The target was an ACT domain-containing protein from *Salinisphaera*, and the surface that concerns us was formed by one face of a helix and the strands beside it. ACT domains are small folds, often found in proteins regulated by amino acids. The helix contributed Leu22, Glu23, Leu26, Gln27 and Arg30, a greasy stripe edged with charge. The strands contributed Ala35 through His43, with Leu48 nearby. In that stretch, oily Ile36 and Phe39 sat among charged Glu37, Arg38 and Glu42. A binder for this surface therefore had to cover hydrophobic patches while answering charges of both signs.

The binder was a nanobody, a single antibody domain that recognizes its target mainly through three loops, CDR1, CDR2 and CDR3. Its residues are numbered sequentially along the chain shown. The verdicts below rest on how predicted structures of the complex scored at the interface; nothing was measured.

Target sequence: MPMNDSPLHTINCRMQPEPAALERVLQVVRKRGFAIERFGAEHEAGQLRIRLSCSGRRCPHMLRAQLNKLCGMESVCLTPSVATASNERLPGALQVQPAV

Starting binder sequence: QVQLQESGGGLVQAGGSLRLSCAASGNILLIIGMGWYRQAPGKERELVASILILGDTRYADSVKGRFTISRDNAKNTVYLQMNSLKPEDTAVYYCAAAAYSYSGPVYFSWDNFDYWGQGTQVTVSS

Structure prediction before any mutation:
């Protein structure tokens, strides 16, 4: 039975492109007890757009609420996930996991 | 363009220690993650350790407890402290990094990095 079977969450953020915006988003995720699994970020139409996958047993709606409080945050959406962490081994033993 | 330069490799006796360094240079706005891979003769390249900009780390099981990854964000440099070395640790060690610029997209995962160094040889004799 896997010991590191935390649910996987996908979060999409749109926010003002400030110098440390991405770092602040990642900091909130970490401070709320979620492990960062992968992310992508890009500038589009005057916005910074971030797609983030993280794992953790805490409620992801609390994370969404905290992210919405960041200065310059315009929207935060949880994306329904077709994959869960229950069927994938998460790092604690370094297991190579393809990012998608 | 980002360039990675490894240093600190060499020959060491089993049970010994070695510290690898990797400095990133070039047109860098932000290094989001850095890591070390290794490739032994006749084997596939494998992830050894990686570190995210905020300090989160991950290690291969084979090195956990013996190796420590750390970084100096001000110098865009990552270190791998290797203790209790074994002959099985003999390999070419490669530095890897994910770098972000505000003008383009960035992607990060623990097992896939955008930029790679040339490698440094570590040889552990019995």
């Amino acid at each position: 039975m896997p010991m590191n079977d935390s649910p996987l969450h996908t979060i999409n953020c749109r926010m003002q492109p400030e110098p440390a915006a991405l770092e602040r988003v990642l900091q909130v995720v970490r401070k709320r007890g979620f492990a960062i699994e992968r992310f992508g970020a890009e500038h589009e139409a005057g916005q910074l757009r971030i797609r983030l996958s993280c794992s953790g047993r805490r409620c992801p709606h609390m994370l969404r609420a905290q992210l919405n409080k960041l200065c310059g945050m315009e929207s935060v959406c949880l994306t329904p996930s077709v994959a869960t962490a229950s069927n994938e081994r998460l790092p604690g033993a370094l297991q190579v996991q393809p990012a998608v | 363009q980002v360039q990675l330069q490894e240093s600190g490799g060499g020959l060491v006796q089993a049970g010994g220690s070695l510290r690898l360094s990797c400095a990133a240079s070039g047109n860098i706005l932000l290094i989001i993650g850095m890591g070390w891979y290794r490739q032994a003769p006749g084997k596939e390249r494998e992830l050894v350790a990686s570190i995210l900009i905020l300090g989160d780390t991950r290690y291969a099981d084979s090195v956990k407890g013996r190796f420590t990854i750390s970084r100096d964000n001000a110098k865009n440099t990552v270190y791998l402290q290797m203790n209790s070395l074994k002959p099985e640790d003999t390999a070419v060690y490669y530095c890897a990094a994910a770098a972000y610029s505000y003008s383009g997209p960035v992607y990060f995962s623990w097992d896939n990095f955008d930029y790679w160094g040339q490698g440094t040889q570590v040889t552990v004799s019995s």

The model could not settle on a trustworthy placement for this starting binder, so its first contacts were unknown. Mutations were tried in successive rounds, each on the working design, meaning the best version so far.

The first round made p.Leu29Phe in CDR1, exchanging a branched aliphatic side chain for a flat aromatic one. What Leu29 touched could not be said. In simulations of the complex with the target, the p.Leu29Phe variant was predicted to bind less favorably than the working design, which stayed as it was. The new placement was just as uncertain, so the contacts offered no explanation.

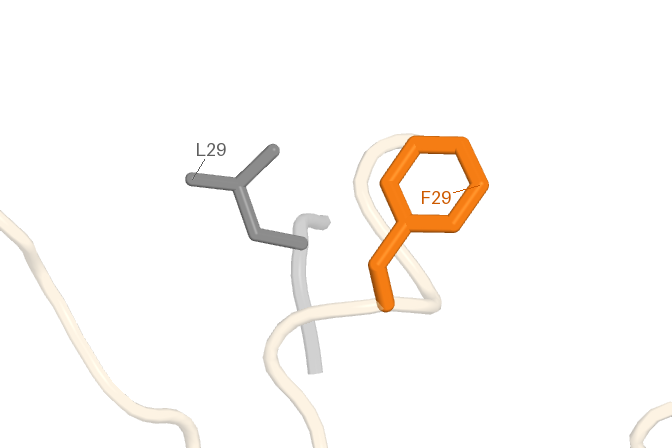
Close-up of p.Leu29Phe in CDR1, with the old side chain in gray and the new one in orange; target residues would be blue, but none lies close enough to be drawn. The close-ups each come from a single predicted structure, whose polar contacts are dashed; the text follows the consensus of the predictions, so the two can differ.

The next round turned to CDR3 with p.Phe108Trp, which swapped one aromatic residue for a larger one. The contacts of Phe108 were likewise unknown. By prediction, p.Phe108Trp appeared beneficial to binding, and it was carried forward. Now the model gave a usable pose: Trp108 lay against the target's Glu37, Arg38 and Phe39, and its backbone hydrogen-bonded to the backbone of Phe39. A plausible reason is that tryptophan's broader aromatic surface covered more of this mixed patch, which includes an aromatic partner in Phe39.

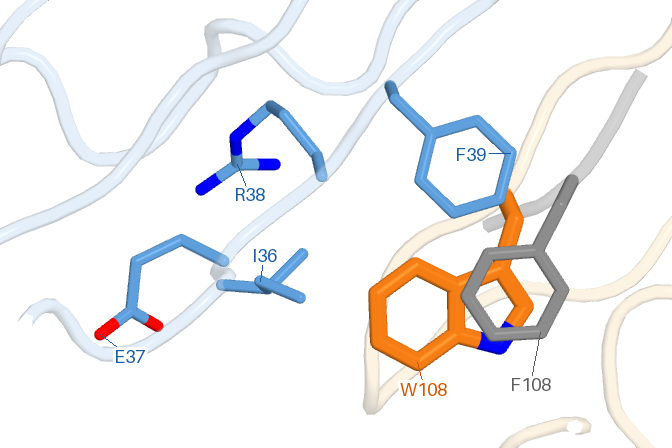
Close-up of p.Phe108Trp in CDR3, with the target's Ile36, Glu37, Arg38 and Phe39.

Two mutations came together in the following round: p.Leu54Gln in CDR2 and p.Tyr100Val in CDR3. Leu54 had rested against the target's Glu23, Leu26, Gln27 and Arg30, and its backbone had hydrogen-bonded to Arg30. Tyr100 had sat against His43. The predicted affinity annotation for p.Leu54Gln with p.Tyr100Val was a decline from the working design, which was kept. Neither new side chain could be placed with confidence. Glutamine is more polar than leucine, and valine lacks tyrosine's ring, so either change could have weakened the fit; the pair did not show which mattered more.

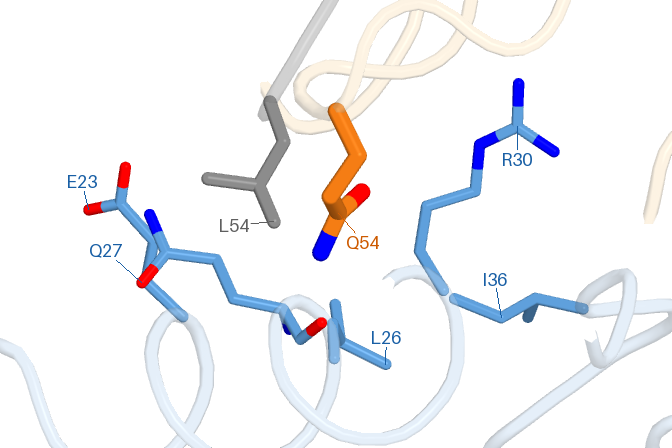
Close-up of p.Leu54Gln in CDR2, with the target's Glu23, Leu26, Gln27, Arg30 and Ile36.

Another pair followed in CDR3, p.Gly104Ser and p.Asp111Lys. Gly104 had no lasting contact with the target, whereas Asp111 formed a salt bridge with the target's Arg89. The takeaway for p.Gly104Ser with p.Asp111Lys was that predicted binding held steady, and the working design was retained. Ser104 made no lasting contact either, and Lys111 lost the salt bridge, as expected when a positive charge replaces a negative one beside arginine. Perhaps that bridge contributed little, or perhaps the serine offset its loss; the paired test could not tell.

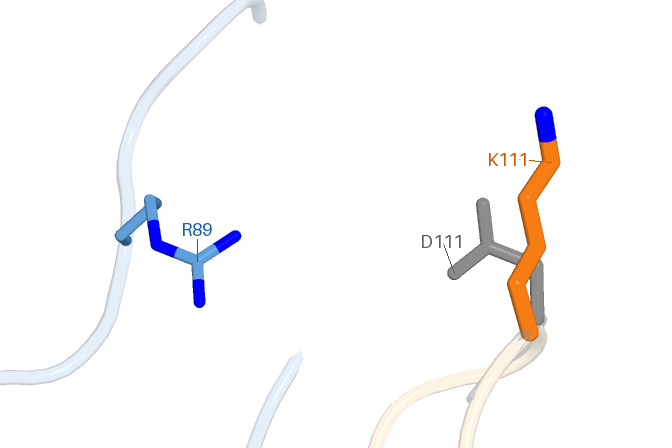
Close-up of p.Asp111Lys in CDR3, with the target's Arg89.

The next mutation, p.Arg58Ser, was in CDR2. Arg58 had formed a salt bridge with the target's Glu37. With p.Arg58Ser made, binding to the target was predicted to be poorer, so Arg58 stayed. The model no longer gave a dependable view of position 58. The likely reason is simple: serine carries no charge and could not replace arginine's attraction to Glu37.

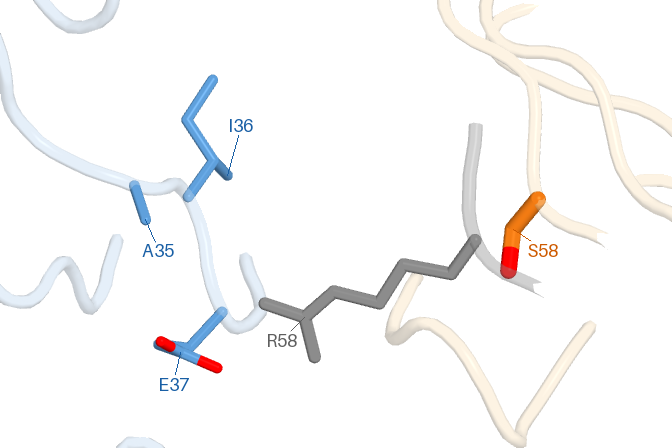
Close-up of p.Arg58Ser in CDR2, with the target's Ala35, Ile36 and Glu37.

Attention returned to CDR3 with p.Ser109Lys. The small Ser109 had been tucked against the target's Arg38. In simulations of the complex, the p.Ser109Lys variant was predicted to bind far less favorably than the working design, which went forward unchanged. No reliable contact could be assigned to Lys109. Lysine is both longer than serine and positively charged, and either property could plausibly be unwelcome beside Arg38.

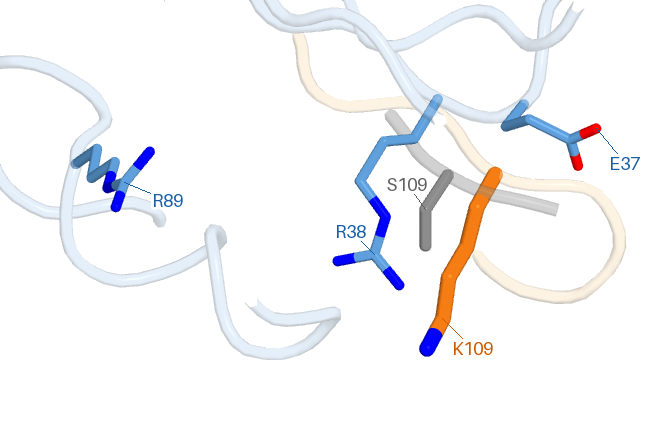
Close-up of p.Ser109Lys in CDR3, with the target's Glu37, Arg38 and Arg89.

In CDR1, the round after that tested p.Ile32Tyr. Ile32 had nestled against the target's Leu22 and Phe39, one from the helix and one from the strands. By prediction, p.Ile32Tyr appeared detrimental to binding, and Ile32 was kept. The tyrosine had no dependable placement. Its greater bulk and its polar hydroxyl may have suited this hydrophobic spot less well than compact, oily isoleucine.

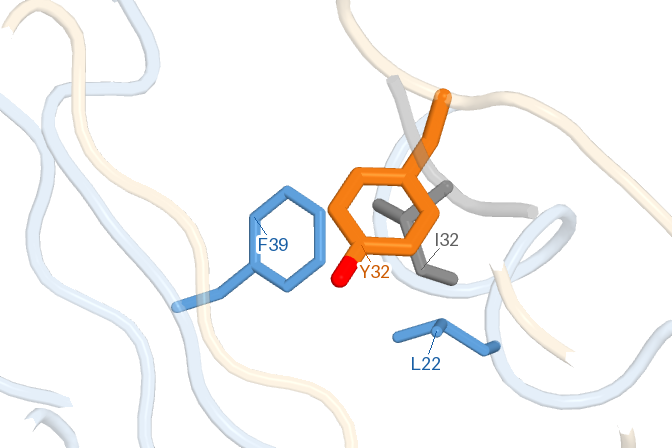
Close-up of p.Ile32Tyr in CDR1, with the target's Leu22 and Phe39.

The CDR2 mutation p.Leu52Pro came next. Leu52 had pressed against the target's Ile36, a contact between two hydrophobic side chains. The predicted affinity annotation for p.Leu52Pro was a steep decline from the working design, which was left alone. Position 52 could no longer be modelled with confidence. Proline's ring restricts the backbone and offers a different shape from leucine's, so the mutation may have disturbed both the loop and its hydrophobic contact.

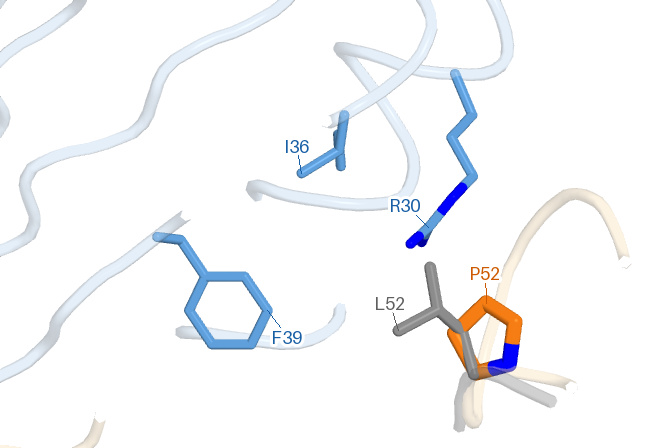
Close-up of p.Leu52Pro in CDR2, with the target's Arg30, Ile36 and Phe39.

Position 104 was then revisited with p.Gly104Thr, this time alone. As before, Gly104 had no lasting contact with the target. The takeaway for p.Gly104Thr was that predicted binding improved, and the threonine joined the working design. Yet Thr104 made no lasting contact either, so the contacts do not explain the gain. An effect on the loop's own shape is possible, since threonine is less flexible than glycine, but that is only a guess.

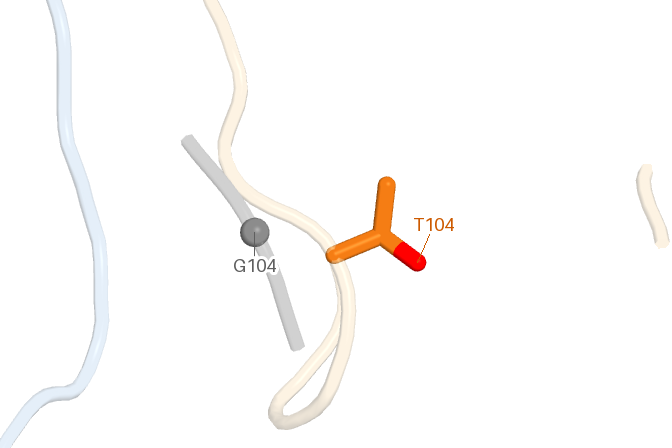
Close-up of p.Gly104Thr in CDR3, where no target residue is close enough to be drawn.

The following round tested p.Trp108Gln. Trp108 was still resting against the target's Glu37, Arg38 and Phe39, with its backbone hydrogen-bonded to that of Phe39. With p.Trp108Gln made, binding to the target was predicted to be much poorer, and Trp108 was retained. Gln108 could not be placed reliably. Glutamine has no aromatic ring, and losing that broad surface probably cost the design its cover over Phe39 and its neighbors.

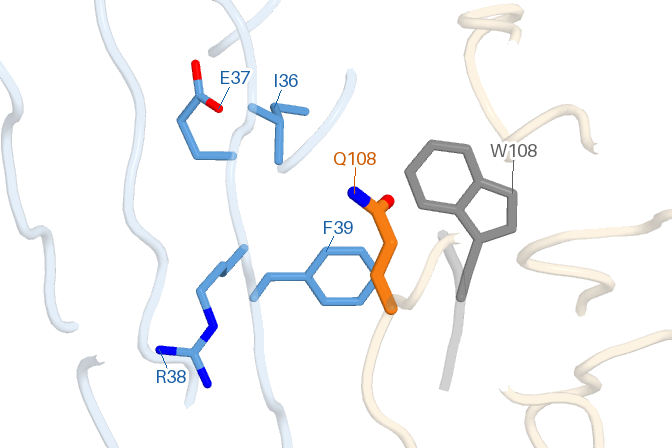
Close-up of p.Trp108Gln in CDR3, with the target's Ile36, Glu37, Arg38 and Phe39.

Next came p.Tyr100Ile. In the working design, Tyr100 now touched the target's Ala41, His43 and Leu48, and also hydrogen-bonded to His43. In simulations of the complex, the p.Tyr100Ile variant was predicted to bind far less favorably than the working design, so the tyrosine stayed. The isoleucine had no trustworthy pose. It is hydrophobic, but it has neither an aromatic ring nor a polar group to offer His43, which may account for the loss.

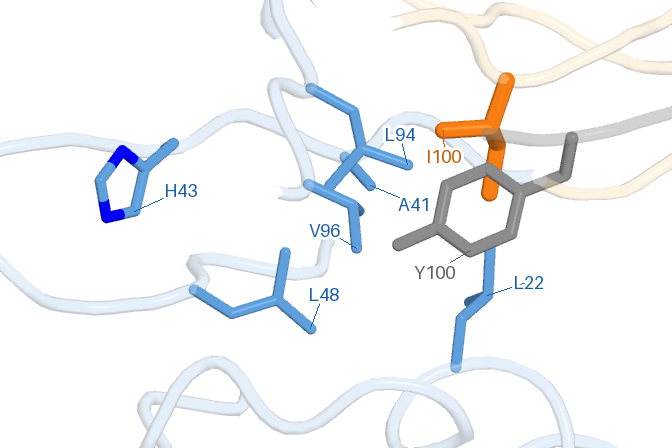
Close-up of p.Tyr100Ile in CDR3, with the target's Leu22, Ala41, His43, Leu48, Leu94 and Val96.

The same position was then given a larger aromatic residue, p.Tyr100Trp. The tyrosine being replaced had the contacts just described. By prediction, p.Tyr100Trp appeared inconsequential for binding, and the working design kept Tyr100. The binder's pose shifted. Trp100 reached Leu22 as well as His43 and Leu48, while contact with Ala41 and the hydrogen bond to His43 disappeared; elsewhere, Trp108 moved off Glu37. The larger aromatic surface may have made up for the lost hydrogen bond.

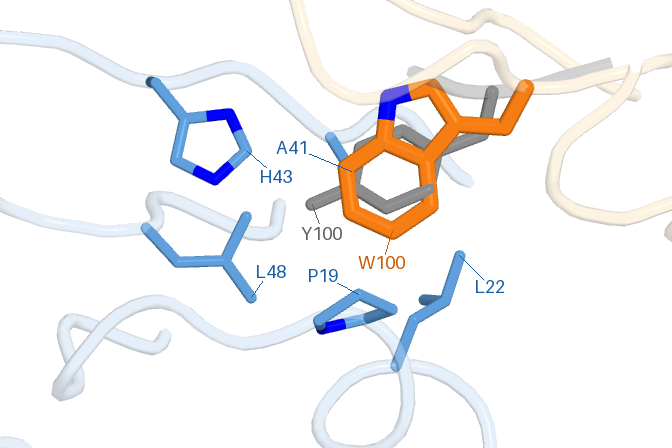
Close-up of p.Tyr100Trp in CDR3, with the target's Pro19, Leu22, Ala41, His43 and Leu48.

A pair spanning two loops followed: p.Leu30Phe in CDR1 and p.Tyr102Gln in CDR3. Leu30 had touched the target's Glu23, and Tyr102 had rested against His43. The predicted affinity annotation for p.Leu30Phe with p.Tyr102Gln was a decline from the working design, which was kept. Phe30 actually spread over Leu22, Glu23 and Leu26, while Gln102 only grazed His43. The weaker contact at His43, where glutamine has no ring to offer, may have outweighed the added hydrophobic cover, though the two effects were never separated.

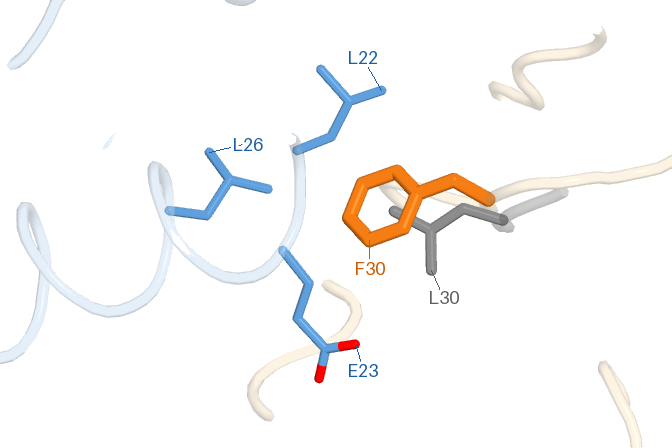
Close-up of p.Leu30Phe in CDR1, with the target's Leu22, Glu23 and Leu26.

The next pair joined p.Ile53Phe in CDR2 to p.Tyr100Trp in CDR3. Ile53 had made only marginal contact with the target's Glu23 and Leu26; Tyr100 still touched Ala41, His43 and Leu48 and hydrogen-bonded to His43. The takeaway for p.Ile53Phe with p.Tyr100Trp was that predicted binding improved, and both mutations were carried forward. Phe53 now lay firmly against Glu23 and Leu26, and Trp100 covered Leu22, Ala41, His43 and Leu48. The pose shifted again: Leu52 moved from Ile36 to Phe39, Ile32 left Leu22, and Trp108 left Glu37. Since p.Tyr100Trp alone had made no difference on this same background, the gain probably depended on Phe53's larger hydrophobic surface, either by itself or in concert with Trp100.

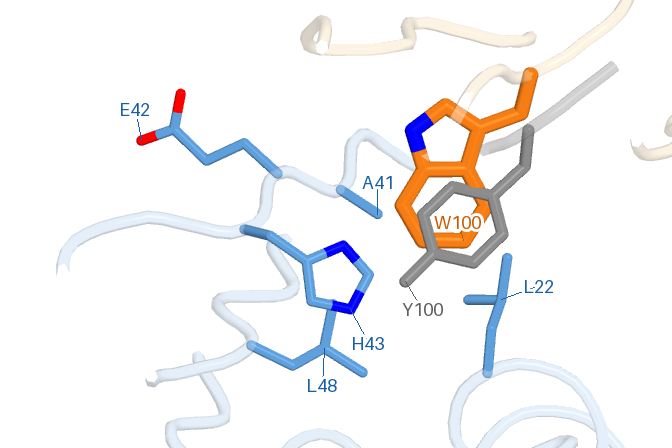
Close-up of p.Tyr100Trp, made together with p.Ile53Phe, with the target's Leu22, Ala41, Glu42, His43 and Leu48.

The CDR3 mutation p.Pro105Leu was tested on this updated design. Pro105 had sat against the target's Glu42. With p.Pro105Leu made, binding to the target was predicted to be poorer, and the proline was kept. Leu105 still touched Glu42, so the direct contact survived, but Tyr102 lost its hold on His43. Leucine is more flexible than proline, and the loop may have been held less well as a result.

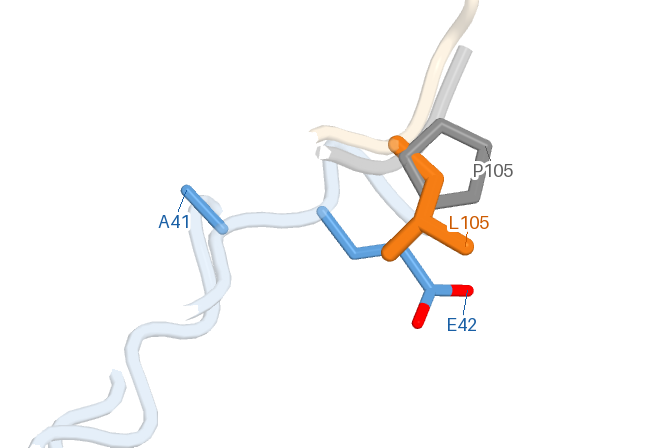
Close-up of p.Pro105Leu in CDR3, with the target's Ala41 and Glu42.

Position 105 was changed again in the next round, as p.Pro105Tyr, alongside p.Trp100Asn. Trp100 had covered Leu22, Ala41, His43 and Leu48, and Pro105 had touched Glu42. In simulations of the complex, the p.Trp100Asn and p.Pro105Tyr variant was predicted to bind far less favorably than the working design, which remained in place. Asn100 had no lasting contact, and Tyr105 moved to Val96. In the shifted pose, Phe53 lost both Glu23 and Leu26, and Val106 exchanged Ala41 for Leu22; Arg58's side chain gained a hydrogen bond to the backbone of Ile36. Small, polar asparagine could not replace tryptophan's hydrophobic cover, a likely part of the loss, but the share due to Tyr105 remained unknown.

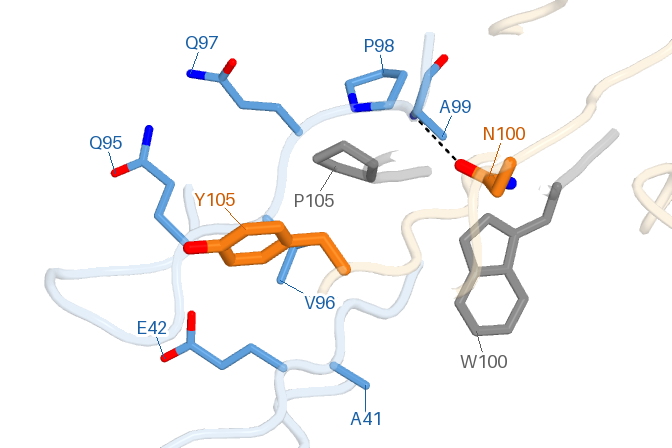
Close-up of p.Trp100Asn and p.Pro105Tyr, with the old binder laid onto the new pose and the target's Ala41, Glu42, Gln95, Val96, Gln97, Pro98 and Ala99.

In CDR2, p.Leu54Tyr was tried next. Leu54 had been in contact with the target's Glu23, Leu26, Gln27 and Arg30. By prediction, p.Leu54Tyr appeared detrimental to binding, so Leu54 remained. Tyr54 kept Gln27 and Arg30, and its backbone hydrogen-bonded to Arg30, but it lost Glu23 and Leu26. The pose shifted too: Leu52 left Phe39 and Trp100 left Ala41, while Leu30 gained Glu23 and Tyr102 gained Glu18 and Pro19. Tyrosine is bulkier and more polar than leucine, which may explain the poorer match to Leu26.

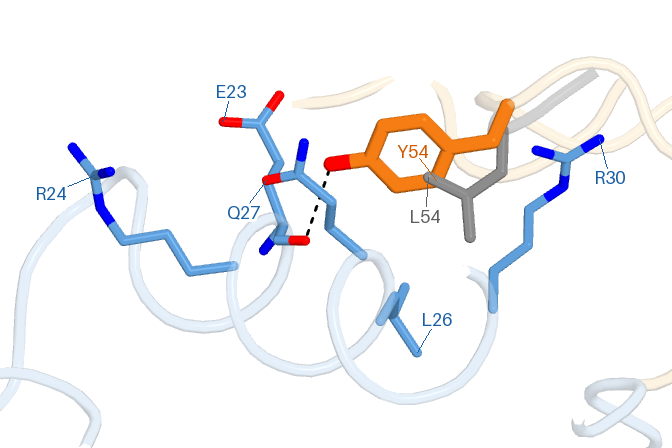
Close-up of p.Leu54Tyr in CDR2, with the old binder laid onto the new pose and the target's Glu23, Arg24, Leu26, Gln27 and Arg30.

The next pair was p.Leu29Ile in CDR1 and p.Tyr102Pro in CDR3. Leu29 had no lasting contact with the target; Tyr102 rested against His43. The predicted affinity annotation for p.Leu29Ile with p.Tyr102Pro was no departure from the working design, which was retained. Ile29 still touched nothing steadily. Pro102 stayed against His43, and its backbone gained a hydrogen bond to that residue. The pose shifted, with Leu30 gaining Glu23, Leu52 gaining Ile36 and Leu54 losing Glu23. Keeping a nonpolar contact at His43 may have compensated for the missing tyrosine ring.

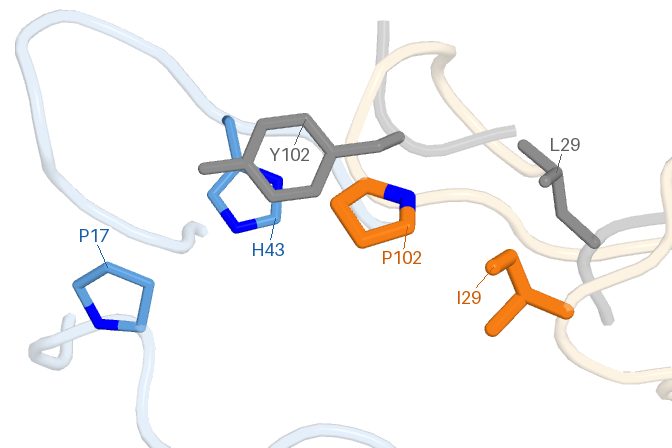
Close-up of p.Leu29Ile and p.Tyr102Pro, with the target's Pro17 and His43.

One more round repeated p.Leu54Tyr, now together with p.Ser109Gln. Leu54 touched Glu23, Leu26, Gln27 and Arg30, and Ser109 sat against Arg38. The takeaway for p.Leu54Tyr with p.Ser109Gln was that predicted binding deteriorated sharply, and neither mutation was adopted. Tyr54 again lost Leu26, while Gln109 still touched Arg38. New contacts appeared from Leu30 to Glu23, Leu52 to Ile36 and Tyr107 to Val96, yet they did not rescue the design. The larger glutamine may have added to the penalty already seen for Tyr54 alone, though p.Ser109Gln was never tested by itself.

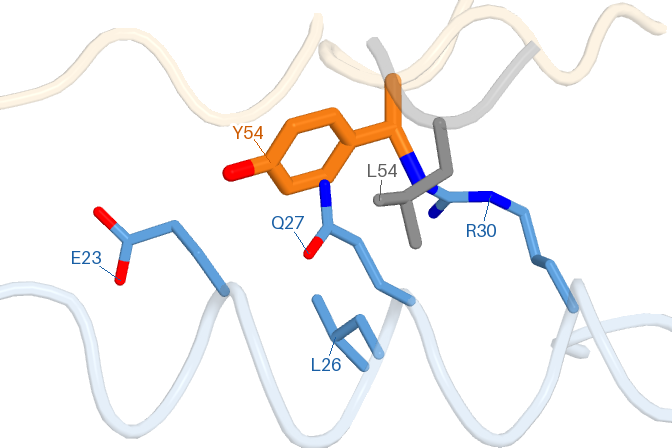
Close-up of p.Leu54Tyr, made together with p.Ser109Gln, with the target's Glu23, Leu26, Gln27 and Arg30.

The best design overall was therefore the starting nanobody with p.Ile53Phe, p.Tyr100Trp, p.Gly104Thr and p.Phe108Trp. It was predicted to bind far better than the start, through an interface modelled with moderate confidence.

Final binder sequence: QVQLQESGGGLVQAGGSLRLSCAASGNILLIIGMGWYRQAPGKERELVASILFLGDTRYADSVKGRFTISRDNAKNTVYLQMNSLKPEDTAVYYCAAAAWSYSTPVYWSWDNFDYWGQGTQVTVSS

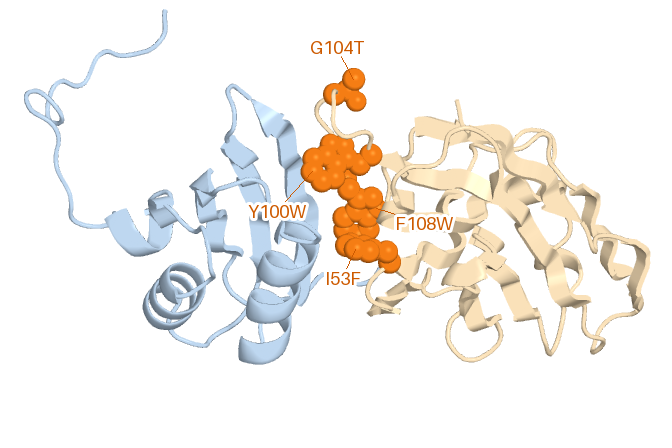
The whole final complex, with the target in pale blue, the binder in pale orange and the side chains that differ from the start shown as orange spheres.

What did this target want from a binder? Along its helix, the predictions favored hydrophobic side chains in CDR2: Leu54 over Leu26 and its neighbors, where tyrosine did worse, and probably Phe53 beside it. Toward the strands, they favored Leu52 and Ile32 against Phe39, with proline a poor choice at 52 and tyrosine at 32. In CDR3, position 108 called for a large aromatic residue, tryptophan above phenylalanine, and glutamine was strongly disfavored. Position 100 also called for an aromatic residue near His43 and Leu48: tyrosine and tryptophan ranked alike when compared directly, while isoleucine fared far worse.

Charge mattered as well. Arg58 was favored opposite Glu37, and serine was a poor substitute. Asp56 paired with Arg30 in the final model, though it was never varied. Beside Arg38, the small Ser109 was preferred to lysine, and probably to other long side chains. Pro105 was preferred to leucine near Glu42, and Thr104 helped without touching the target. Position 102 was less clear, because its changes were tested only in pairs, but keeping contact with His43 seemed prudent. Above all, the predictions favored broad hydrophobic and aromatic cover with well-matched charges at its edges, and warned against small or polar replacements at its center.